The surface this minibinder covered on the ribonuclease P/MRP protein subunit POP5 from Yarrowia was a patchwork of loops, strands and helices, largely nonpolar with scattered charges.

Target sequence: MVRLKSRYLLFQIVYPTDTLSTSEDAKTRFLKIHRTSDASVVNARNLTQIFKDEMEELHGDLGAGSIMTTLNVKYFSPVTSTGIVRVGRQFLREFWAALTNITDIDNTPVVINVVHVSATIKKCEIAAIERNQQIVRYLQRGGLAVKEEKVDMSDEE

Starting 64-residue binder: SMSDKELEEKMIEVFAMSPEDQEKFADENYNLIAKYFYEHRKSGSIGLRLAMFFLVVYSNKLLQ

The predicted pose of the binder on its target:
């Protein structure tokens, strides 16, 4: 019996907007691009199915149940449009390609940014907290320097 | 203003440049790149992938 290893991707849904005005300040532009998702449409359950459908569309029949049961969005915050998705280690490259091919969710244009990849969900949770802190500091004080970035704890996996 | 073809050629050129050059390009040309993304997002082309790359560069630059 082979024990399957997982990888966790911290991702953010970015909403490119064609309505940026040259007169808008940087904070307003930031809030339009890093905006809240509609939780009735963009949530962990729906995103899991969207990601599985894209894997099948891009890479053909990956429908063996054990392969697709390892793909699961573990967490998604509609407020920050960030989430953590688990995928089988052996499918990481195909899955990352699938994410870069998603351009719409429910007819809303999106770009999915992979922020961090690790072997453990805890390292992704730490990275998510750090990114949320960067966002809050930017919104409150206008671009505070990121205090230390990151601990790249995924390089050993 | 640049045509779509001119923008595609410029994006290819800048993709091979430094991160600082990429950030400057994305910041200076955001509206053109976003318009390109909106018009071409169903195409699957290399230009679309480059536009998506620069939109991410822009979004991350805003955090700095």
């Amino acid at each position: 019996m082979v024990r399957l290893k997982s990888r966790y991707l911290l991702f953010q849904i970015v909403y490119p907007t064609d309505t940026l005005s040259t007169s808008e300040d940087a904070k307003t532009r930031f809030l339009k691009i890093h905006r809240t998702s509609d939780a009735s449409v963009v949530n962990a359950r729906n995103l899991t199915q969207i990601f599985k459908d894209e894997m099948e569309e891009l890479h053909g029949d990956l429908g063996a149940g054990s392969i697709m049961t390892t793909l699961n969005v573990k967490y998604f915050s509609p407020v920050t449009s960030t989430g953590i998705v688990r995928v089988g280690r052996q499918f990481l490259r195909e899955f990352w390609a699938a994410l870069t091919n998603i351009t719409d969710i429910d007819n809303t244009p999106v770009v999915i940014n992979v922020v961090h990849v690790s072997a453990t969900i805890k390292k992704c949770e730490i990275a998510a907290i750090e990114r949320n802190q960067q966002i809050v500091r930017y919104l409150q004080r206008g671009g505070l320097a990121v205090k230390e970035e990151k601990v790249d704890m995924s390089d050993e996996e | 203003s640049m045509s779509d073809k001119e923008l595609e050629e410029k994006m290819i050129e800048v993709f091979a440049m430094s991160p600082e050059d990429q950030e400057k390009f994305a910041d200076e040309n955001y509206n053109l790149i976003a318009k390109y993304f909106y018009e071409h997002r169903k195409s699957g082309s290399i230009g679309l992938r480059l536009a998506m790359f620069f939109l991410v560069v822009y979004s991350n630059k805003l955090l700095q």

Initially, the binder's second helix lay against the target's loops around Pro16 and Pro109, while its third ran from the target's Thr100 to Phe30 and Ile135. All structures and binding outcomes here came from computer prediction, not measurement. Each mutant was built from, and compared with, the best design so far, called the incumbent.

Incorporating arginine 41 to glutamate and valine 56 to proline was predicted to reduce affinity sharply. The binder's loop residue Arg41 had formed a salt bridge with the target's Asp104, and its Val56 had touched the target's Asn113. The mutant could not be placed reliably. Charge repulsion and a proline disrupting the third helix were both plausible causes.

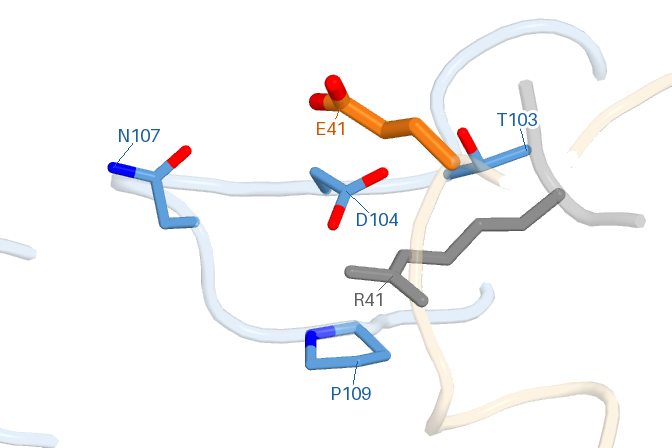
Arginine 41 to glutamate, overlaid on the earlier pose near target Thr103 and Asp104, with the old side chain gray, the new orange and target residues blue. Each close-up shows one of several predicted models, with close polar atoms joined by dashes; the discussion ignores those that don't recur across predictions.

The thing to know about arginine 41 to glutamate with arginine 49 to asparagine is that it greatly weakened the predicted interaction. The binder's Arg49 had only grazed the target's Thr100 and Asn101. Again no dependable pose emerged, casting suspicion on the shared glutamate, though it was never tried alone.

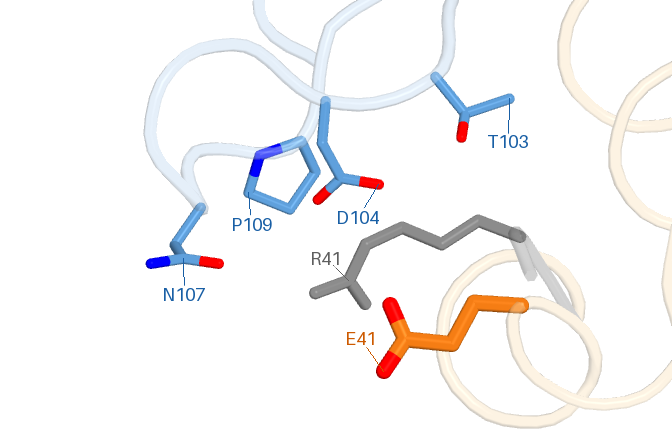
Arginine 41 to glutamate, overlaid on the earlier pose beside target Thr103, Asp104 and Pro109.

The way I see it, phenylalanine 37 to serine with leucine 62 to tryptophan was a large loss for predicted binding. The binder's Phe37 had nestled among the target's Pro16, Thr103, Pro109 and Val111, and its Leu62 against the target's Phe30. The mutant's placement was uncertain; serine may have left a cavity, or tryptophan caused crowding.

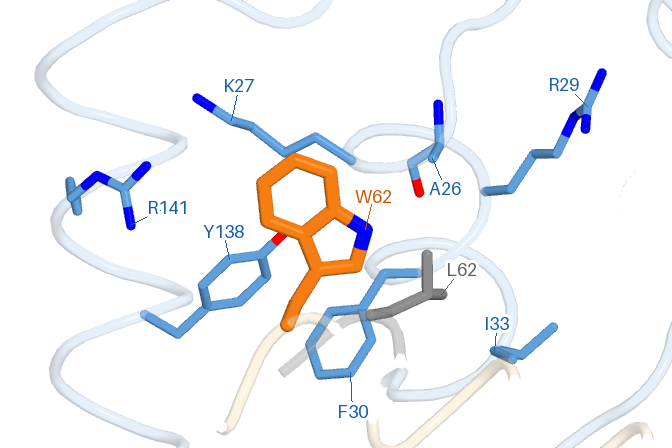
Leucine 62 to tryptophan near target Arg29, Phe30 and Ile33.

Per the model, tyrosine 38 to phenylalanine with methionine 52 to glutamine greatly enhanced recognition of the target. In the second helix, Phe38 gave up a hydrogen bond to the target's Pro16 backbone but kept the ring's packing and reached Asp18. In the third, Gln52 traded some packing for a hydrogen bond to the target's Thr100 backbone. Either could have been responsible, and both entered the incumbent.

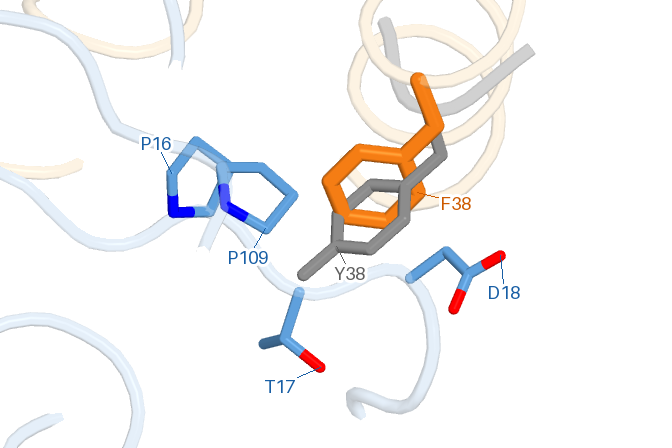
Tyrosine 38 to phenylalanine beside target Pro16, Thr17, Asp18 and Pro109.

Computed for lysine 42 to aspartate: weaker binding to the target. This binder loop residue lost its salt bridge with the target's Asp104 and merely brushed Thr103. An acid facing another acid was the likely problem, and lysine stayed.

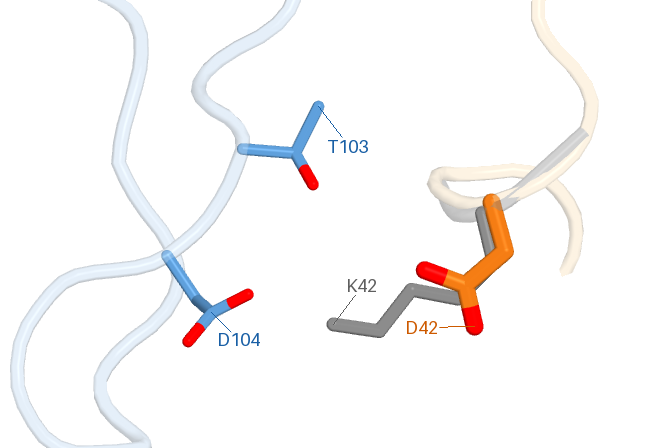
Lysine 42 to aspartate near target Thr103 and Asp104.

Incorporating phenylalanine 38 to tyrosine and arginine 49 to lysine was expected to reduce affinity greatly. Tyr38 lost touch with the target's Pro16 and Asp18, while Lys49 kept a hydrogen bond to the target's Asn101 but left Thr100. The binder's Tyr30 also withdrew from the target's Thr17 and Leu20, suggesting a wider disturbance.

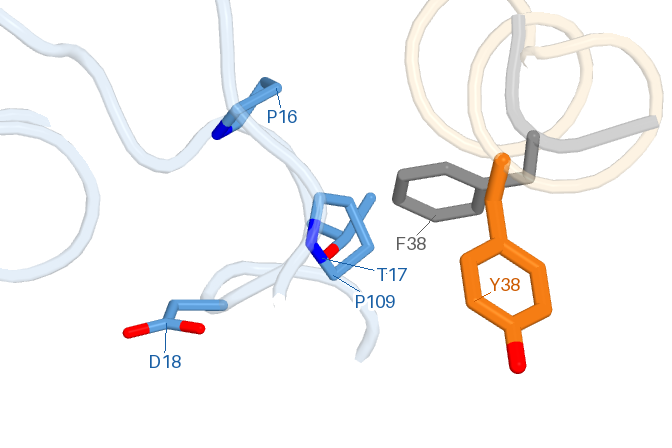
Phenylalanine 38 to tyrosine beside target Pro16, Thr17, Asp18 and Pro109.

The thing to know about phenylalanine 37 to tryptophan with arginine 41 to phenylalanine is that it severely weakened the modelled interaction. Trp37 reached further, to the target's Pro109 and Val110, while Phe41 held the target's Thr103 but lost Pro109. The extra bulk, or the missing positive charge, may have outweighed the new contacts.

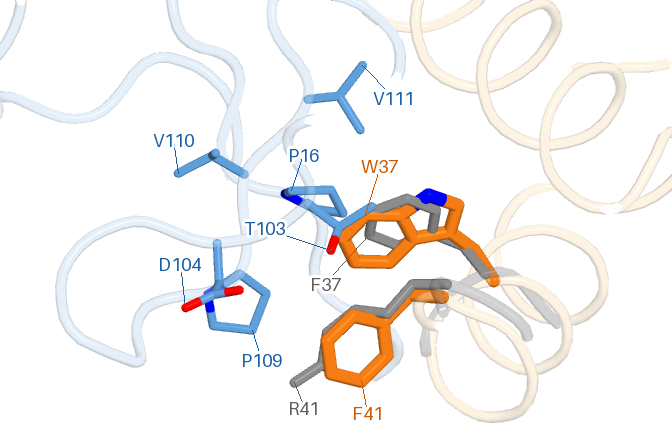
Phenylalanine 37 to tryptophan and arginine 41 to phenylalanine among target Pro16, Thr103, Pro109 and Val111.

The way I see it, phenylalanine 15 to tyrosine with serine 59 to alanine was a gain for predicted binding. Position 15, in the first helix, made no lasting target contact either way. Ala59, like serine, touched the target's Val14 and bonded through its backbone to His34, while the binder's Leu63 newly reached the target's Arg131 and Gln134. Alanine may have steadied the third helix. Both replacements were carried forward.

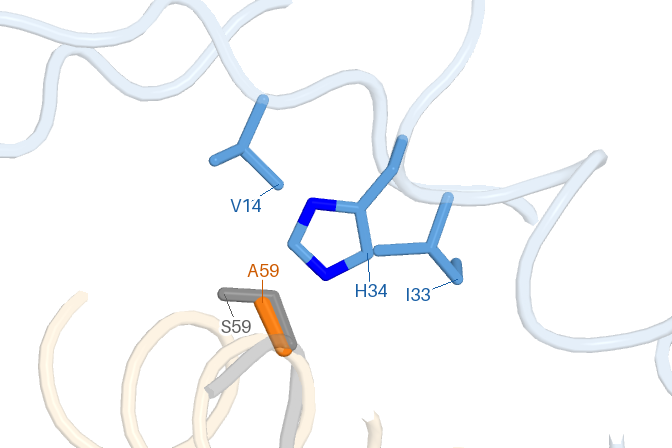
Serine 59 to alanine near target Val14, Ile33 and His34.

Per the model, phenylalanine 38 to glutamate impaired recognition. The ring had spanned the target's Pro16, Thr17, Asp18 and Pro109, whereas glutamate retained only Thr17. A negative charge probably suited this proline-rich patch beside an aspartate poorly.

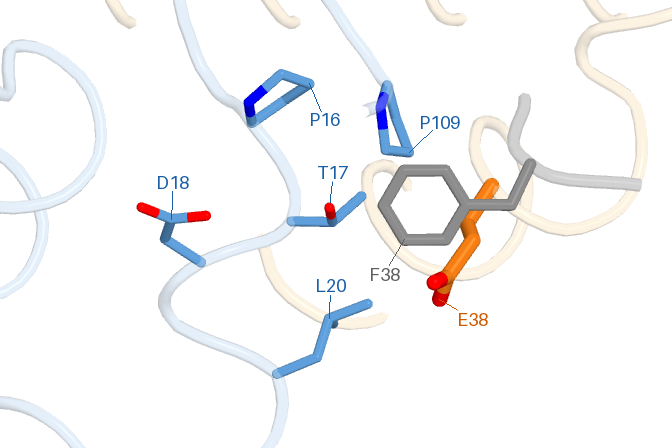
Phenylalanine 38 to glutamate near target Pro16, Thr17, Asp18 and Pro109.

Computed for leucine 55 to phenylalanine with leucine 62 to histidine: weaker binding. In the third helix, Phe55 spread beyond the target's Pro16 to Val14, Tyr15, Ile33 and Val111, but His62 kept the target's Phe30 while losing Ile33 and His34. The more polar histidine, or crowding by the new phenylalanine, could have been the cost.

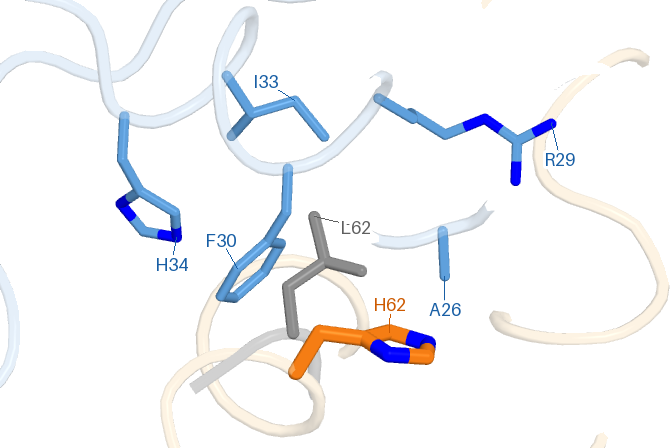
Leucine 62 to histidine beside target Phe30, Ile33 and His34.

Incorporating tyrosine 30 to leucine and leucine 55 to tyrosine was predicted to reduce affinity steeply. The binder's Tyr30 had hydrogen-bonded to the target's Thr17 backbone and leaned on Leu20 and Ile33; leucine, apparently too short, reached only Leu20. Tyr55 touched the target's Pro16 as before, gaining nothing for its size.

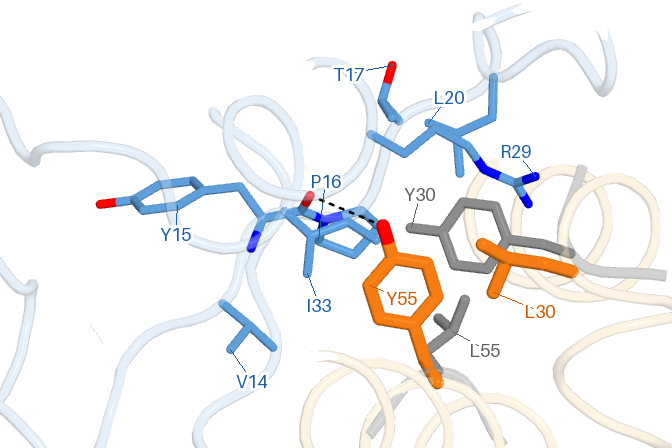
Tyrosine 30 to leucine and leucine 55 to tyrosine around target Pro16, Thr17, Leu20 and Ile33.

The thing to know about tyrosine 15 to arginine with phenylalanine 38 to leucine is that it left the predicted interaction about the same. Arg15 stayed clear of the interface. Leu38 kept the target's Asp18 and Pro109 but released Pro16 and Thr17. New contacts from the binder's Lys35 and Phe37 perhaps compensated, and the incumbent remained.

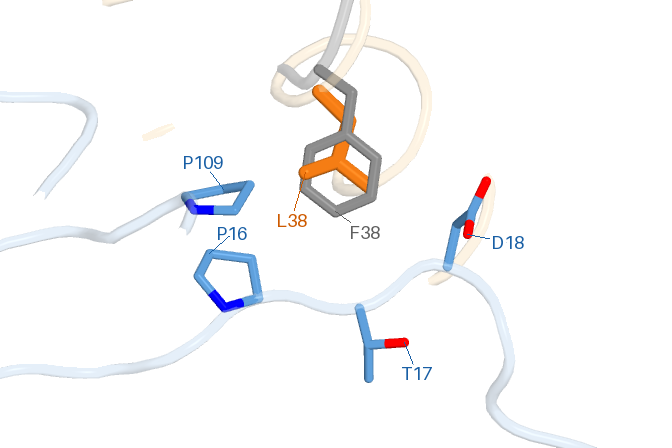
Phenylalanine 38 to leucine near target Pro16, Thr17, Asp18 and Pro109.

The way I see it, phenylalanine 38 to isoleucine with lysine 42 to arginine was a loss for computed binding. Ile38 let go of the target's Pro16, and Arg42 preserved the salt bridge to the target's Asp104. Since Leu38 had also released that proline, the binder's Leu62 and Leu63 may have mattered more: they lost the target's Ile33, His34 and Gln134.

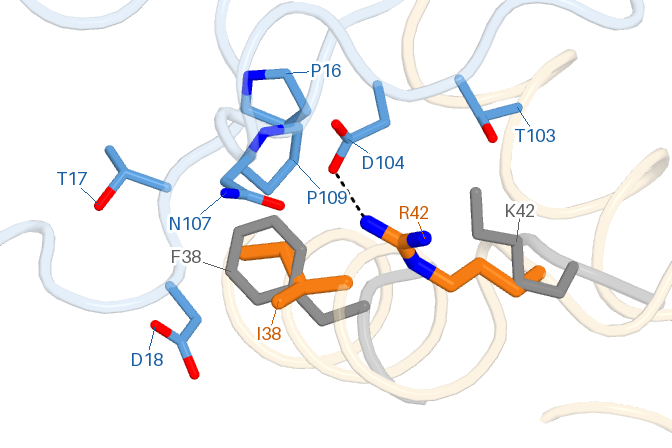
Phenylalanine 38 to isoleucine and lysine 42 to arginine near target Pro16, Asp104 and Pro109.

Per the model, aspartate 27 to glycine with phenylalanine 38 to arginine left recognition roughly intact. Neither residue at position 27, in the second helix, held a target contact. Arg38 touched the target's Pro109 and hydrogen-bonded to the Pro16 backbone, possibly making up for the ring. Neither replacement was kept.

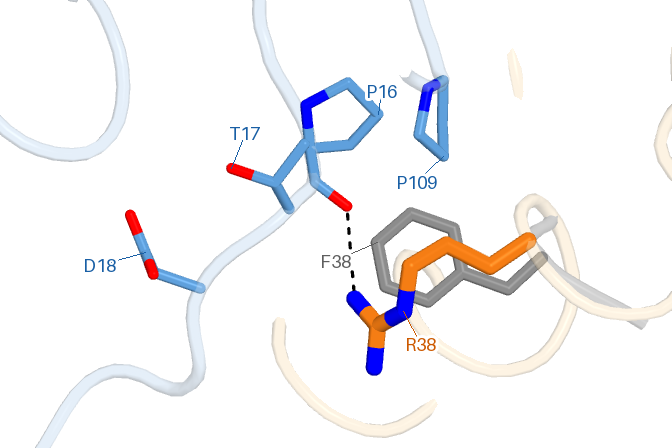
Phenylalanine 38 to arginine beside target Pro16, Asp18 and Pro109.

Computed for aspartate 27 to glutamate: tighter binding. The longer acid just reached the target's Arg29, and the binder's Asn31 gained a hydrogen bond to the target's Asp18 backbone. However, the binder's Tyr30 lost its hydrogen bond to the target's Thr17, and its Arg41 the salt bridge to the target's Asp104. The contacts did not settle the cause, though charge attraction or glutamate's preference for helices may have helped. This mutant became the incumbent.

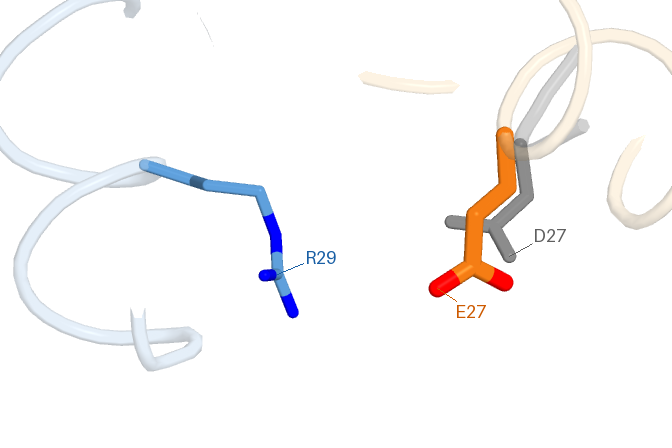
Aspartate 27 to glutamate near target Arg29.

Incorporating phenylalanine 38 to glutamate into this incumbent was predicted to reduce affinity. Glutamate retained only the target's Pro109, and the binder's Asn31 lost its hydrogen bond to the target's Asp18, again suggesting that an acid was unwelcome here.

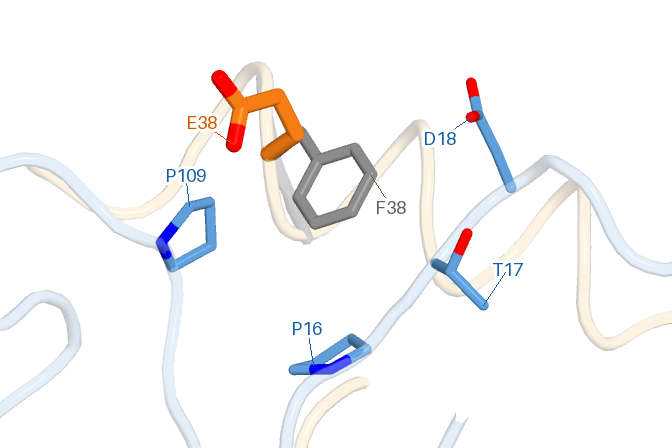
Phenylalanine 38 to glutamate beside target Pro16, Thr17, Asp18 and Pro109.

The thing to know about lysine 35 to tyrosine with phenylalanine 38 to valine is that it weakened the modelled interaction. Tyr35 rested on the target's Asp18, which lysine had only skimmed, but Val38 reached just the target's Pro109, and the binder's Asn31 lost its bond to Asp18. Valine, short and branched, may have fitted this helical position poorly.

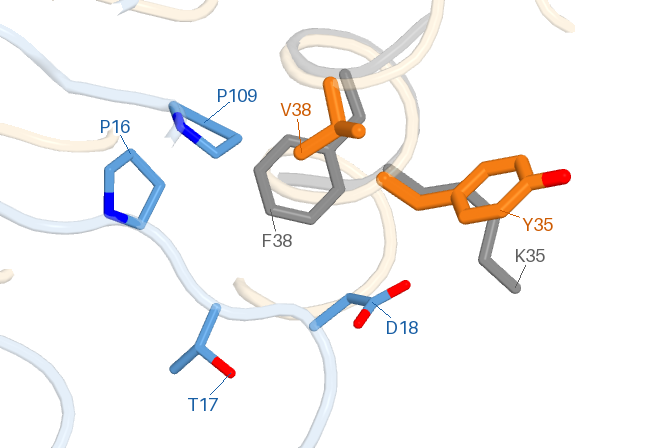
Phenylalanine 38 to valine and lysine 35 to tyrosine near target Pro16, Asp18 and Pro109.

The best design overall carried Tyr15, Glu27, Phe38, Gln52 and Ala59. It was predicted to bind far better than the start, with a confidently modelled interface.

Final binder: SMSDKELEEKMIEVYAMSPEDQEKFAEENYNLIAKYFFEHRKSGSIGLRLAQFFLVVYANKLLQ

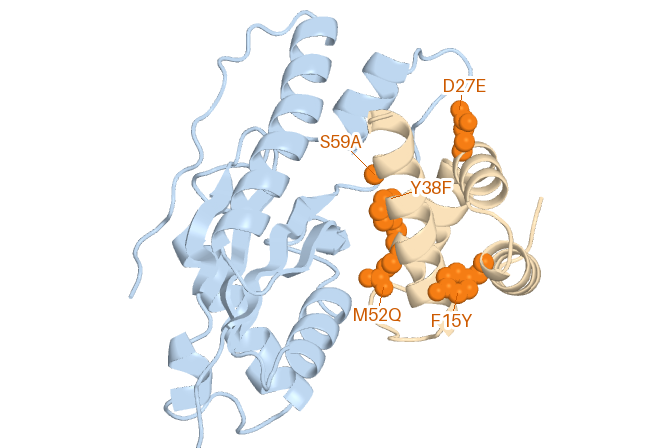
The final complex, with the target pale blue, the binder pale orange and side chains differing from the start as orange spheres.

The predictions favored binder aromatics around the target's Pro16 loop: Tyr30 against Thr17, Leu20 and Ile33, and Phe37 and Phe38 bridging toward the stretch from Pro109 to Val111. Binder position 38 tolerated leucine or arginine in paired replacements, but not glutamate. Near the target's Thr103 and Asp104, they favored basic residues at binder positions 41 and 42, and near its Arg29, glutamate over aspartate at 27.

Along the binder's third helix, the favored design offered Arg49 and Gln52 for hydrogen bonds to the target's Asn101 and Thr100, a small Ala59 against its Val14, and leucines at 55, 62 and 63 for its Pro16, Phe30 and Ile135. The predictions argued against acids at binder positions 38, 41 and 42 and, on evidence from pairs only, against proline at 56, shrinking 30 or 37, and larger rings at 37, 55 or 62.